A minibinder against a putative bacterial monooxygenase

The surface that this binder covers on its target, a putative bacterial monooxygenase, is mostly helical, with strands and a loop alongside. It mixes leucine, valine and isoleucine side chains with charged and polar ones.

The target sequence is: MADKKVTVLARFKAKEGMEEKAKQAILDCIAPTRAEAACINYDLHQSKDDKRLFMLYENWQSKELLDQHLATPHLKGLVARADELFSEPIDIALWEMISEPAK

The starting minibinder, 89 residues long, is: MLYRRFFRRRGYDVEEVERYVRRAVELFARRHGLEEEVEEELLERALEDAILLYLYYNYAFRNLKDPERLLELYRSYLEFQVERIRAAR

The predicted pose of the binder on its target:
């Protein structure tokens, strides 16, 4: 059975005035997430047009291994602060890479 | 789920999401012959994570009426949680 990699785009919109706190809360997830064996990359982006907008570009070894990420305390800790930090629900979409990855 | 109030205030039917999760757990437990105590703990964990599971696996489905589809989406999560539950005993 060949495991299919899964791409995740997670988008966040901070409340006005919470931009730096939201950024730091997401940044705090980067090191522990990248330490998960299933994590290929976990790269945080901030919109050039609206400083409240953030996006995580993620790739995972498989959907099954991504499920283990969902049980981690660092992700749950971020989600627990969502009402404090974000004005909209976190927007999460799963994608499949259909081209070869860059080398 | 720590997120429940946030979602409810934004018009999401949190109770409906939890009902679908409960049904998916029940189908999983029946198919795998889970002990009642394992099923009960699995349900508690899945309900705690229900909104997160919804965000990750149900975004493409705006109306999730089919527990069989939810079971397929959540299968590996449920298997992983059962392993953790049994390892803690």
């Amino acid at each position: 059975m060949a495991d299919k990699k899964v791409t995740v785009l997670a988008r966040f919109k901070a409340k006005e005035g919470m931009e730096e706190k939201a950024k730091q809360a997401i940044l705090d997830c980067i090191a522990p997430t990248r330490a998960e064996a299933a994590c290929i990359n976990y790269d945080l982006h901030q919109s050039k047009d609206d400083k409240r907008l953030f996006m995580l570009y993620e790739n995972w070894q498989s959907k099954e291994l991504l499920d283990q990420h969902l049980a981690t305390p660092h992700l749950k800790g971020l989600v627990a602060r969502a009402d404090e930090l974000f004005s909209e629900p976190i927007d999460i979409a799963l994608w499949e890479m259909i081209s070869e990855p860059a080398k | 789920m720590l997120y429940r109030r946030f979602f409810r205030r934004r018009g999401y039917d949190v109770e409906e999401v939890e009902r679908y999760v409960r049904r998916a757990v029940e189908l999983f437990a029946r198919r795998h012959g889970l002990e009642e105590e394992v099923e009960e703990e699995l349900l508690e964990r899945a309900l705690e994570d229900a909104i997160l599971l919804y965000l990750y696996y149900n975004y493409a489905f705006r109306n999730l009426k089919d527990p069989e589809r939810l079971l397929e989406l959540y299968r590996s999560y449920l298997e992983f949680q059962v392993e953790r539950i049994r390892a803690a005993r």

All structures and effects on binding described here are computed, not measured. The starting design cannot be placed on the target with confidence, and each mutant is made from, and compared with, the best design so far.

L73K, in the binder's fourth helix, registers as a possible gain in predicted affinity. The binder now takes a definite position, with the backbone of its Lys73 hydrogen bonded to target Lys63. A backbone bond does not by itself explain why lysine is preferred. The mutation is kept.

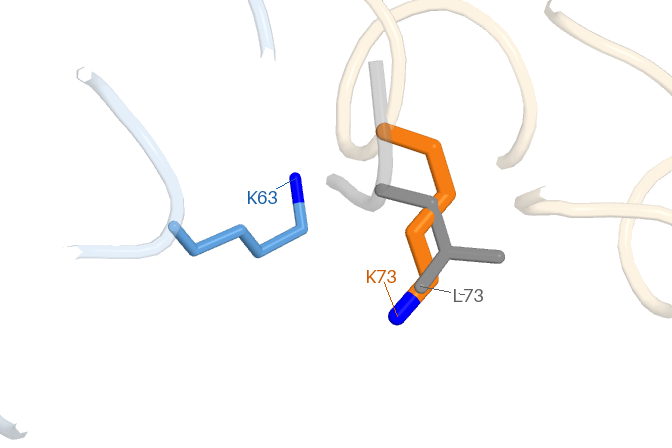
L73K beside target Lys63, with the old side chain in gray, the new one in orange and the target in blue. In every panel, a dashed line is a polar contact in that particular model; some don't hold up in repeat predictions, and the text doesn't count them.

In terms of predicted binding, the N58K mutant is improved. Binder Asn58, in a loop, has no lasting partner, whereas lysine hydrogen bonds to the backbone of target Ile92, probably thanks to its longer reach. Binder Tyr56 also settles against target Leu75. This mutation is carried forward too.

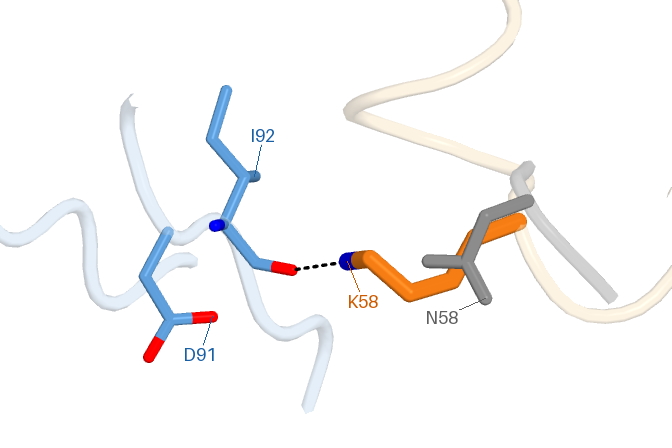
N58K with target Asp91 and Ile92.

What Y74A does to modelled binding is reduce it sharply. Binder Tyr74, in the fourth helix, makes no consistent contact with the target, yet without it the complex cannot be reliably modelled. The ring may support the binder's own fold, and it stays.

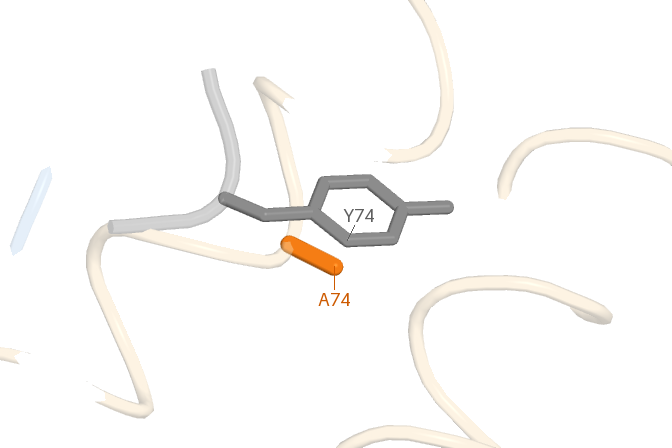
Y74A, with no target residue near enough to draw.

The L55V mutant, altered in the third helix, is predicted to bind far less tightly than the best design so far. Binder Leu55 rests on target Ile92, and valine touches both Ile92 and Ile90, so the contacts do not explain the loss. Valine's branched β-carbon may suit the helix less well. Leucine is retained.

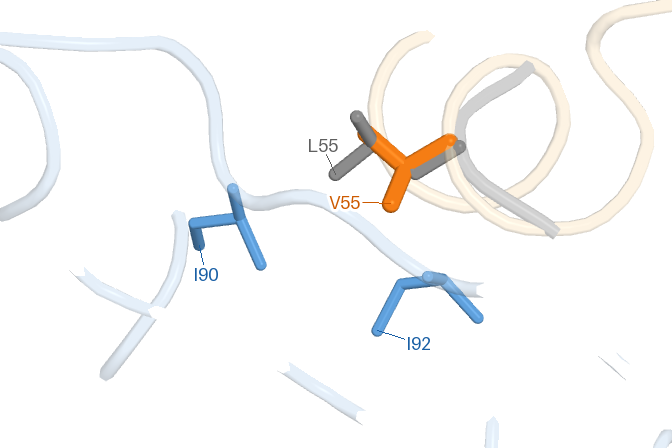
L55V with target Ile90 and Ile92.

With L52W, also in the third helix, computed affinity worsens greatly. Binder Leu52 lies against target Leu75, Lys76 and Val79. Tryptophan leaves Lys76, spreads to target Leu78, Ile90 and Ile92, and hydrogen bonds to the Leu75 backbone. Meanwhile binder Tyr56 trades target Leu75 for Val8 and Leu94, and binder Tyr77 loses its backbone bond to target Asp67. The large ring seems to displace its neighbours, and it is not adopted.

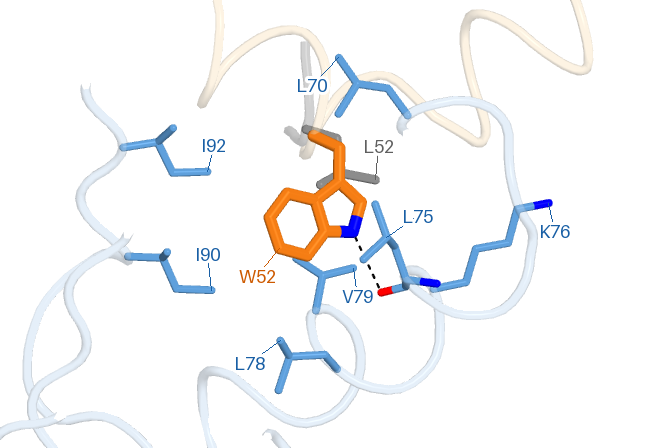
L52W among target Leu75, Lys76, Leu78, Val79, Ile90 and Ile92.

R10M and Y77V together signal a large possible loss of predicted affinity. Beforehand, binder Arg10 in the first helix touches target Pro89, and binder Tyr77 in the fourth lies against target Asp67 and bonds to it through the backbone. Afterwards no dependable binding position is found. The two effects cannot be separated, and both mutations are dropped.

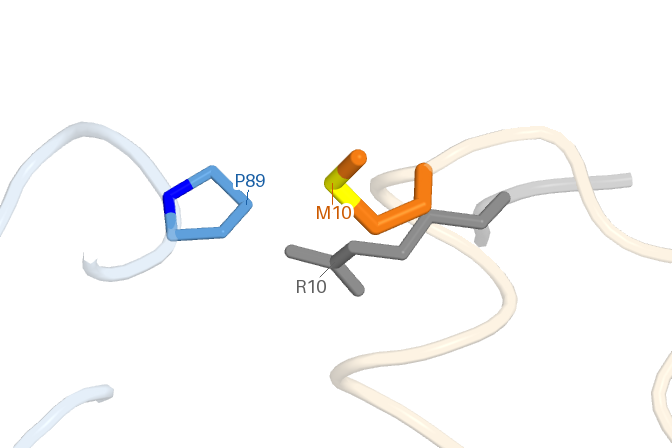
R10M with target Pro89.

For the mutant combining I51P and L52V in the third helix, predicted binding is improved. Proline only grazes target Val79, on which binder Ile51 rested, while Val52 keeps the leucine's partners and adds target Leu70. Binder Leu53 also reaches that leucine, binder Tyr77 meets target Ala71, and binder Arg10 forms a salt bridge with target Asp83, although binder Lys58 loses its hydrogen bond. Smaller side chains may let the helix sit closer, but neither mutation can be credited alone. Both join the best design so far.

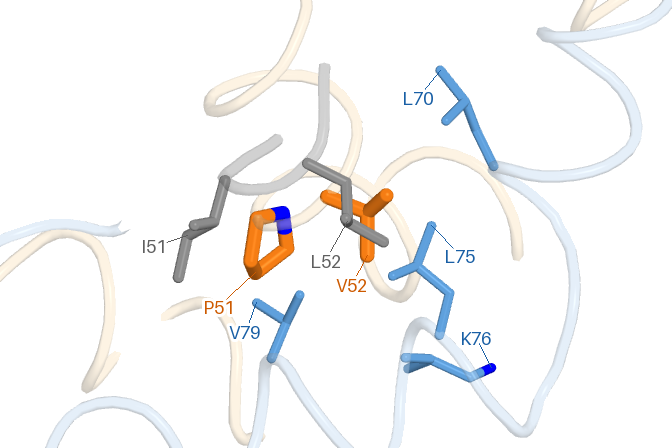
I51P and L52V with target Leu70, Leu75, Lys76 and Val79.

The expected effect of S76K, in the fourth helix, is to reduce binding. Serine and lysine both lie against target Glu64 and Asp67. Lysine might seem a natural partner for these acids, but no salt bridge appears, so it may add only bulk. Serine stays.

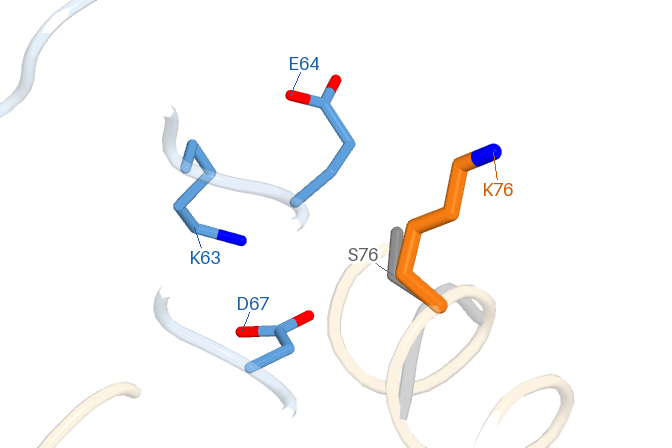
S76K with target Lys63, Glu64 and Asp67.

The V52K mutant is modelled as binding much less tightly. Lysine hydrogen bonds to the backbones of target Leu70 and Thr72, but of the valine's packing partners it keeps only Leu75. The salt bridge between binder Asp49 and target Lys76 also disappears. A charge is probably costly in this largely nonpolar patch, and valine is retained.

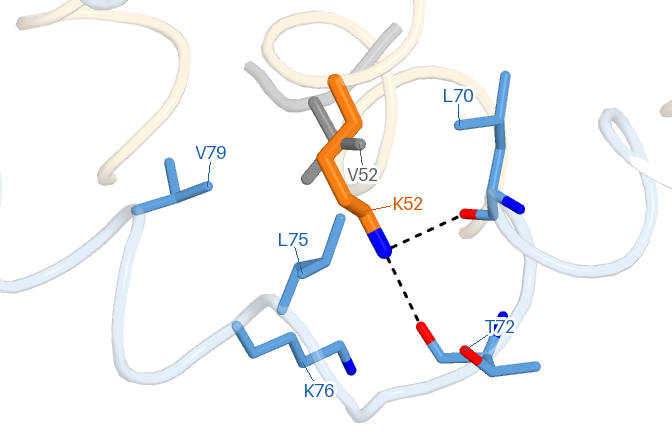
V52K with target Leu70, Thr72, Leu75, Lys76 and Val79.

After D49W, in the third helix, predicted affinity falls steeply. Tryptophan lies against target Ala71, Thr72 and Lys76 and hydrogen bonds to the nearby backbone, but it gives up the aspartate's salt bridge with Lys76. The charge pair appears to be worth more than the added surface, and aspartate remains.

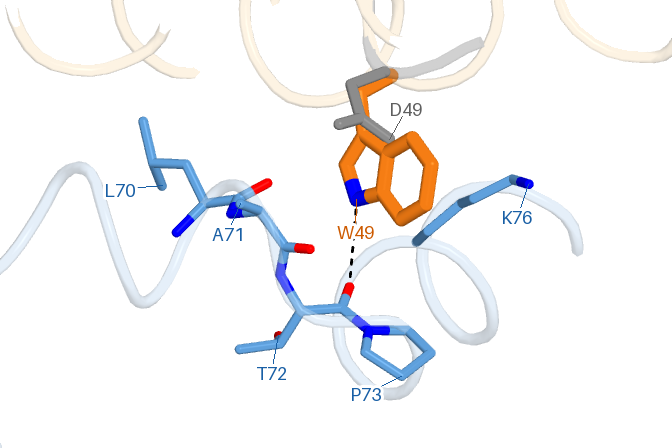
D49W with target Leu70, Ala71, Thr72, Pro73 and Lys76.

R10Y with F80H registers as a possible loss of computed affinity. At binder position 10, the salt bridge to target Asp83 gives way to contact with target Pro89. In the fourth helix, binder Phe80 covers target Gln68 and Ala71, whereas histidine keeps only Gln68. Binder Tyr77 also slips off target Asp67. Either mutation could be responsible, and neither is kept.

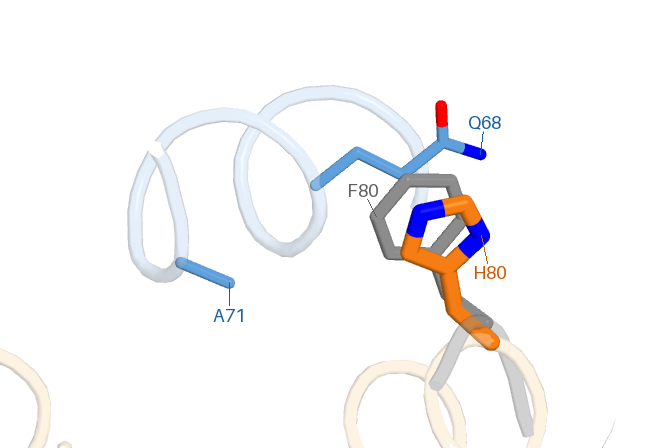
F80H with target Gln68 and Ala71.

In modelled binding, the mutant pairing S76K with Q81Y is severely impaired. Binder Lys76 again lies against target Glu64 and Asp67. Further along the fourth helix, Gln81 only brushes target Ala71, while tyrosine rests on it and hydrogen bonds to target Lys76. Binder Tyr77, however, no longer leans on target Asp67. Since S76K alone costs less, the tyrosine probably adds to the harm in this pairing. Both are discarded.

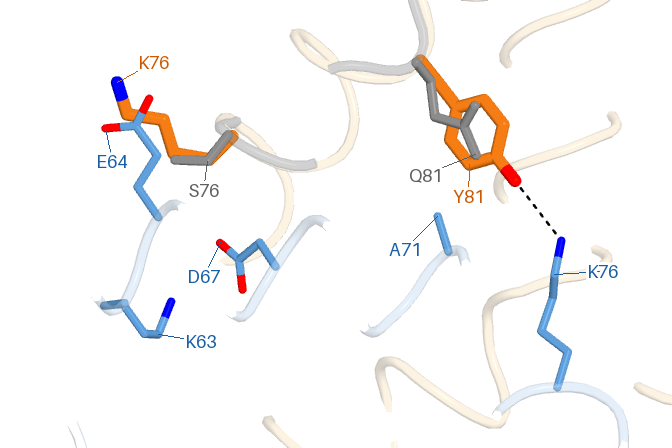
S76K and Q81Y with target Lys63, Glu64, Asp67, Ala71 and Lys76.

R9M, in the first helix, does essentially nothing to predicted binding. Methionine keeps the arginine's packing against target Asp83 but cannot form its salt bridge. Binder Arg10, which pairs with the same aspartate, may make that bridge dispensable, and a new hydrogen bond from binder Arg84 to the backbone of target Ala71 may compensate. Arginine stays.

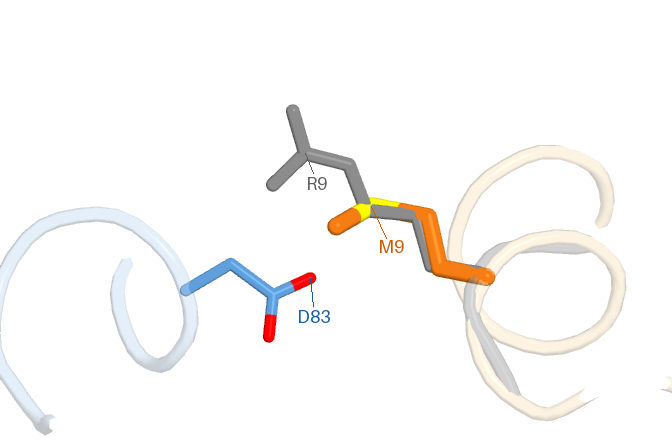
R9M with target Asp83.

The Y77R mutant is expected to bind far less tightly than the best design so far. Binder Tyr77 spans target Asp67 and Ala71, and with arginine the binder's placement becomes uncertain. The same happens in the double mutant containing Y77V, which suggests that this spot needs the aromatic ring. Tyrosine is retained.

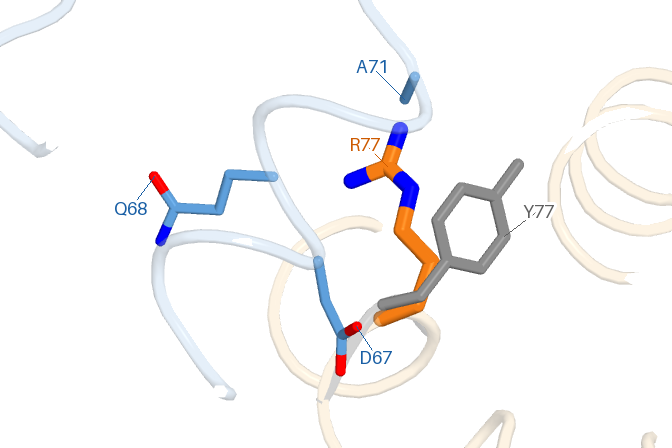
Y77R with target Asp67, Gln68 and Ala71.

With A24V, in the second helix, computed affinity is maintained. Neither side chain has a regular partner on the target, and a new contact between binder Leu2 and target Ala80 brings no evident benefit. The mutation is not carried forward.

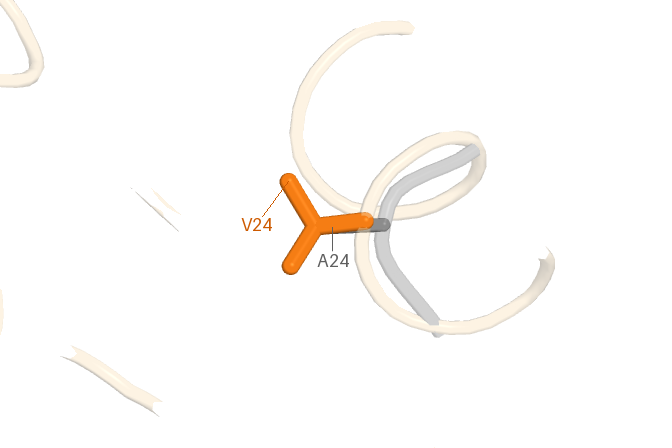
A24V, with no target residue within drawing range.

F80N points to a possible loss of predicted affinity. Asparagine scarcely reaches target Gln68 and leaves Ala71, which binder Tyr77 also loses, although binder Lys58 regains its bond to target Ile92. Like histidine, this smaller, more polar side chain seems to cover the target helix less well. Phenylalanine stays.

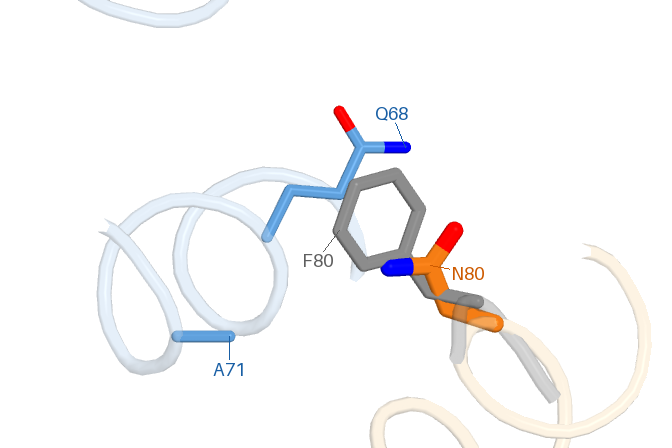
F80N with target Gln68 and Ala71.

The best design overall carries I51P, L52V, N58K and L73K. Its interface is confidently modelled, and its predicted binding is far better than that of the start.

Its sequence is: MLYRRFFRRRGYDVEEVERYVRRAVELFARRHGLEEEVEEELLERALEDAPVLYLYYKYAFRNLKDPERLLEKYRSYLEFQVERIRAAR

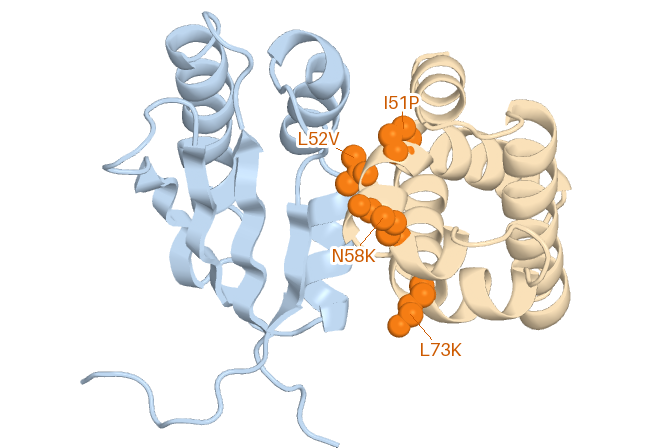
The whole final complex, with the target in pale blue, the binder in pale orange and the side chains that differ from the start as orange spheres.

Against this target, the predictions favor a nonpolar centre built from the binder's third helix. Binder Val52, Leu53, Leu55 and Tyr56 together cover target Leu66, Leu70, Leu75, Val79, Ile90 and Ile92. Binder position 52 does best with a compact aliphatic side chain, here valine accompanied by Pro51, and position 55 prefers leucine to valine. On the fourth helix, the predictions favor a small Ser76 and aromatic Tyr77 and Phe80, facing target Glu64, Asp67, Gln68 and Ala71.

Polar contacts surround this centre. Binder Asp49 pairs with target Lys76, binder Tyr57 hydrogen bonds to target Lys63 and Asp67, and binder Arg9 and Arg10 pair with target Asp83, though methionine serves about as well at position 9. Binder Lys58, Lys73 and Tyr74 are also favored, despite not being among the final interface contacts. The predictions argue against tryptophan or lysine at binder position 52, tryptophan at 49, a positive charge at 76 or 77 and a small polar residue at 80, even where such changes bring new contacts.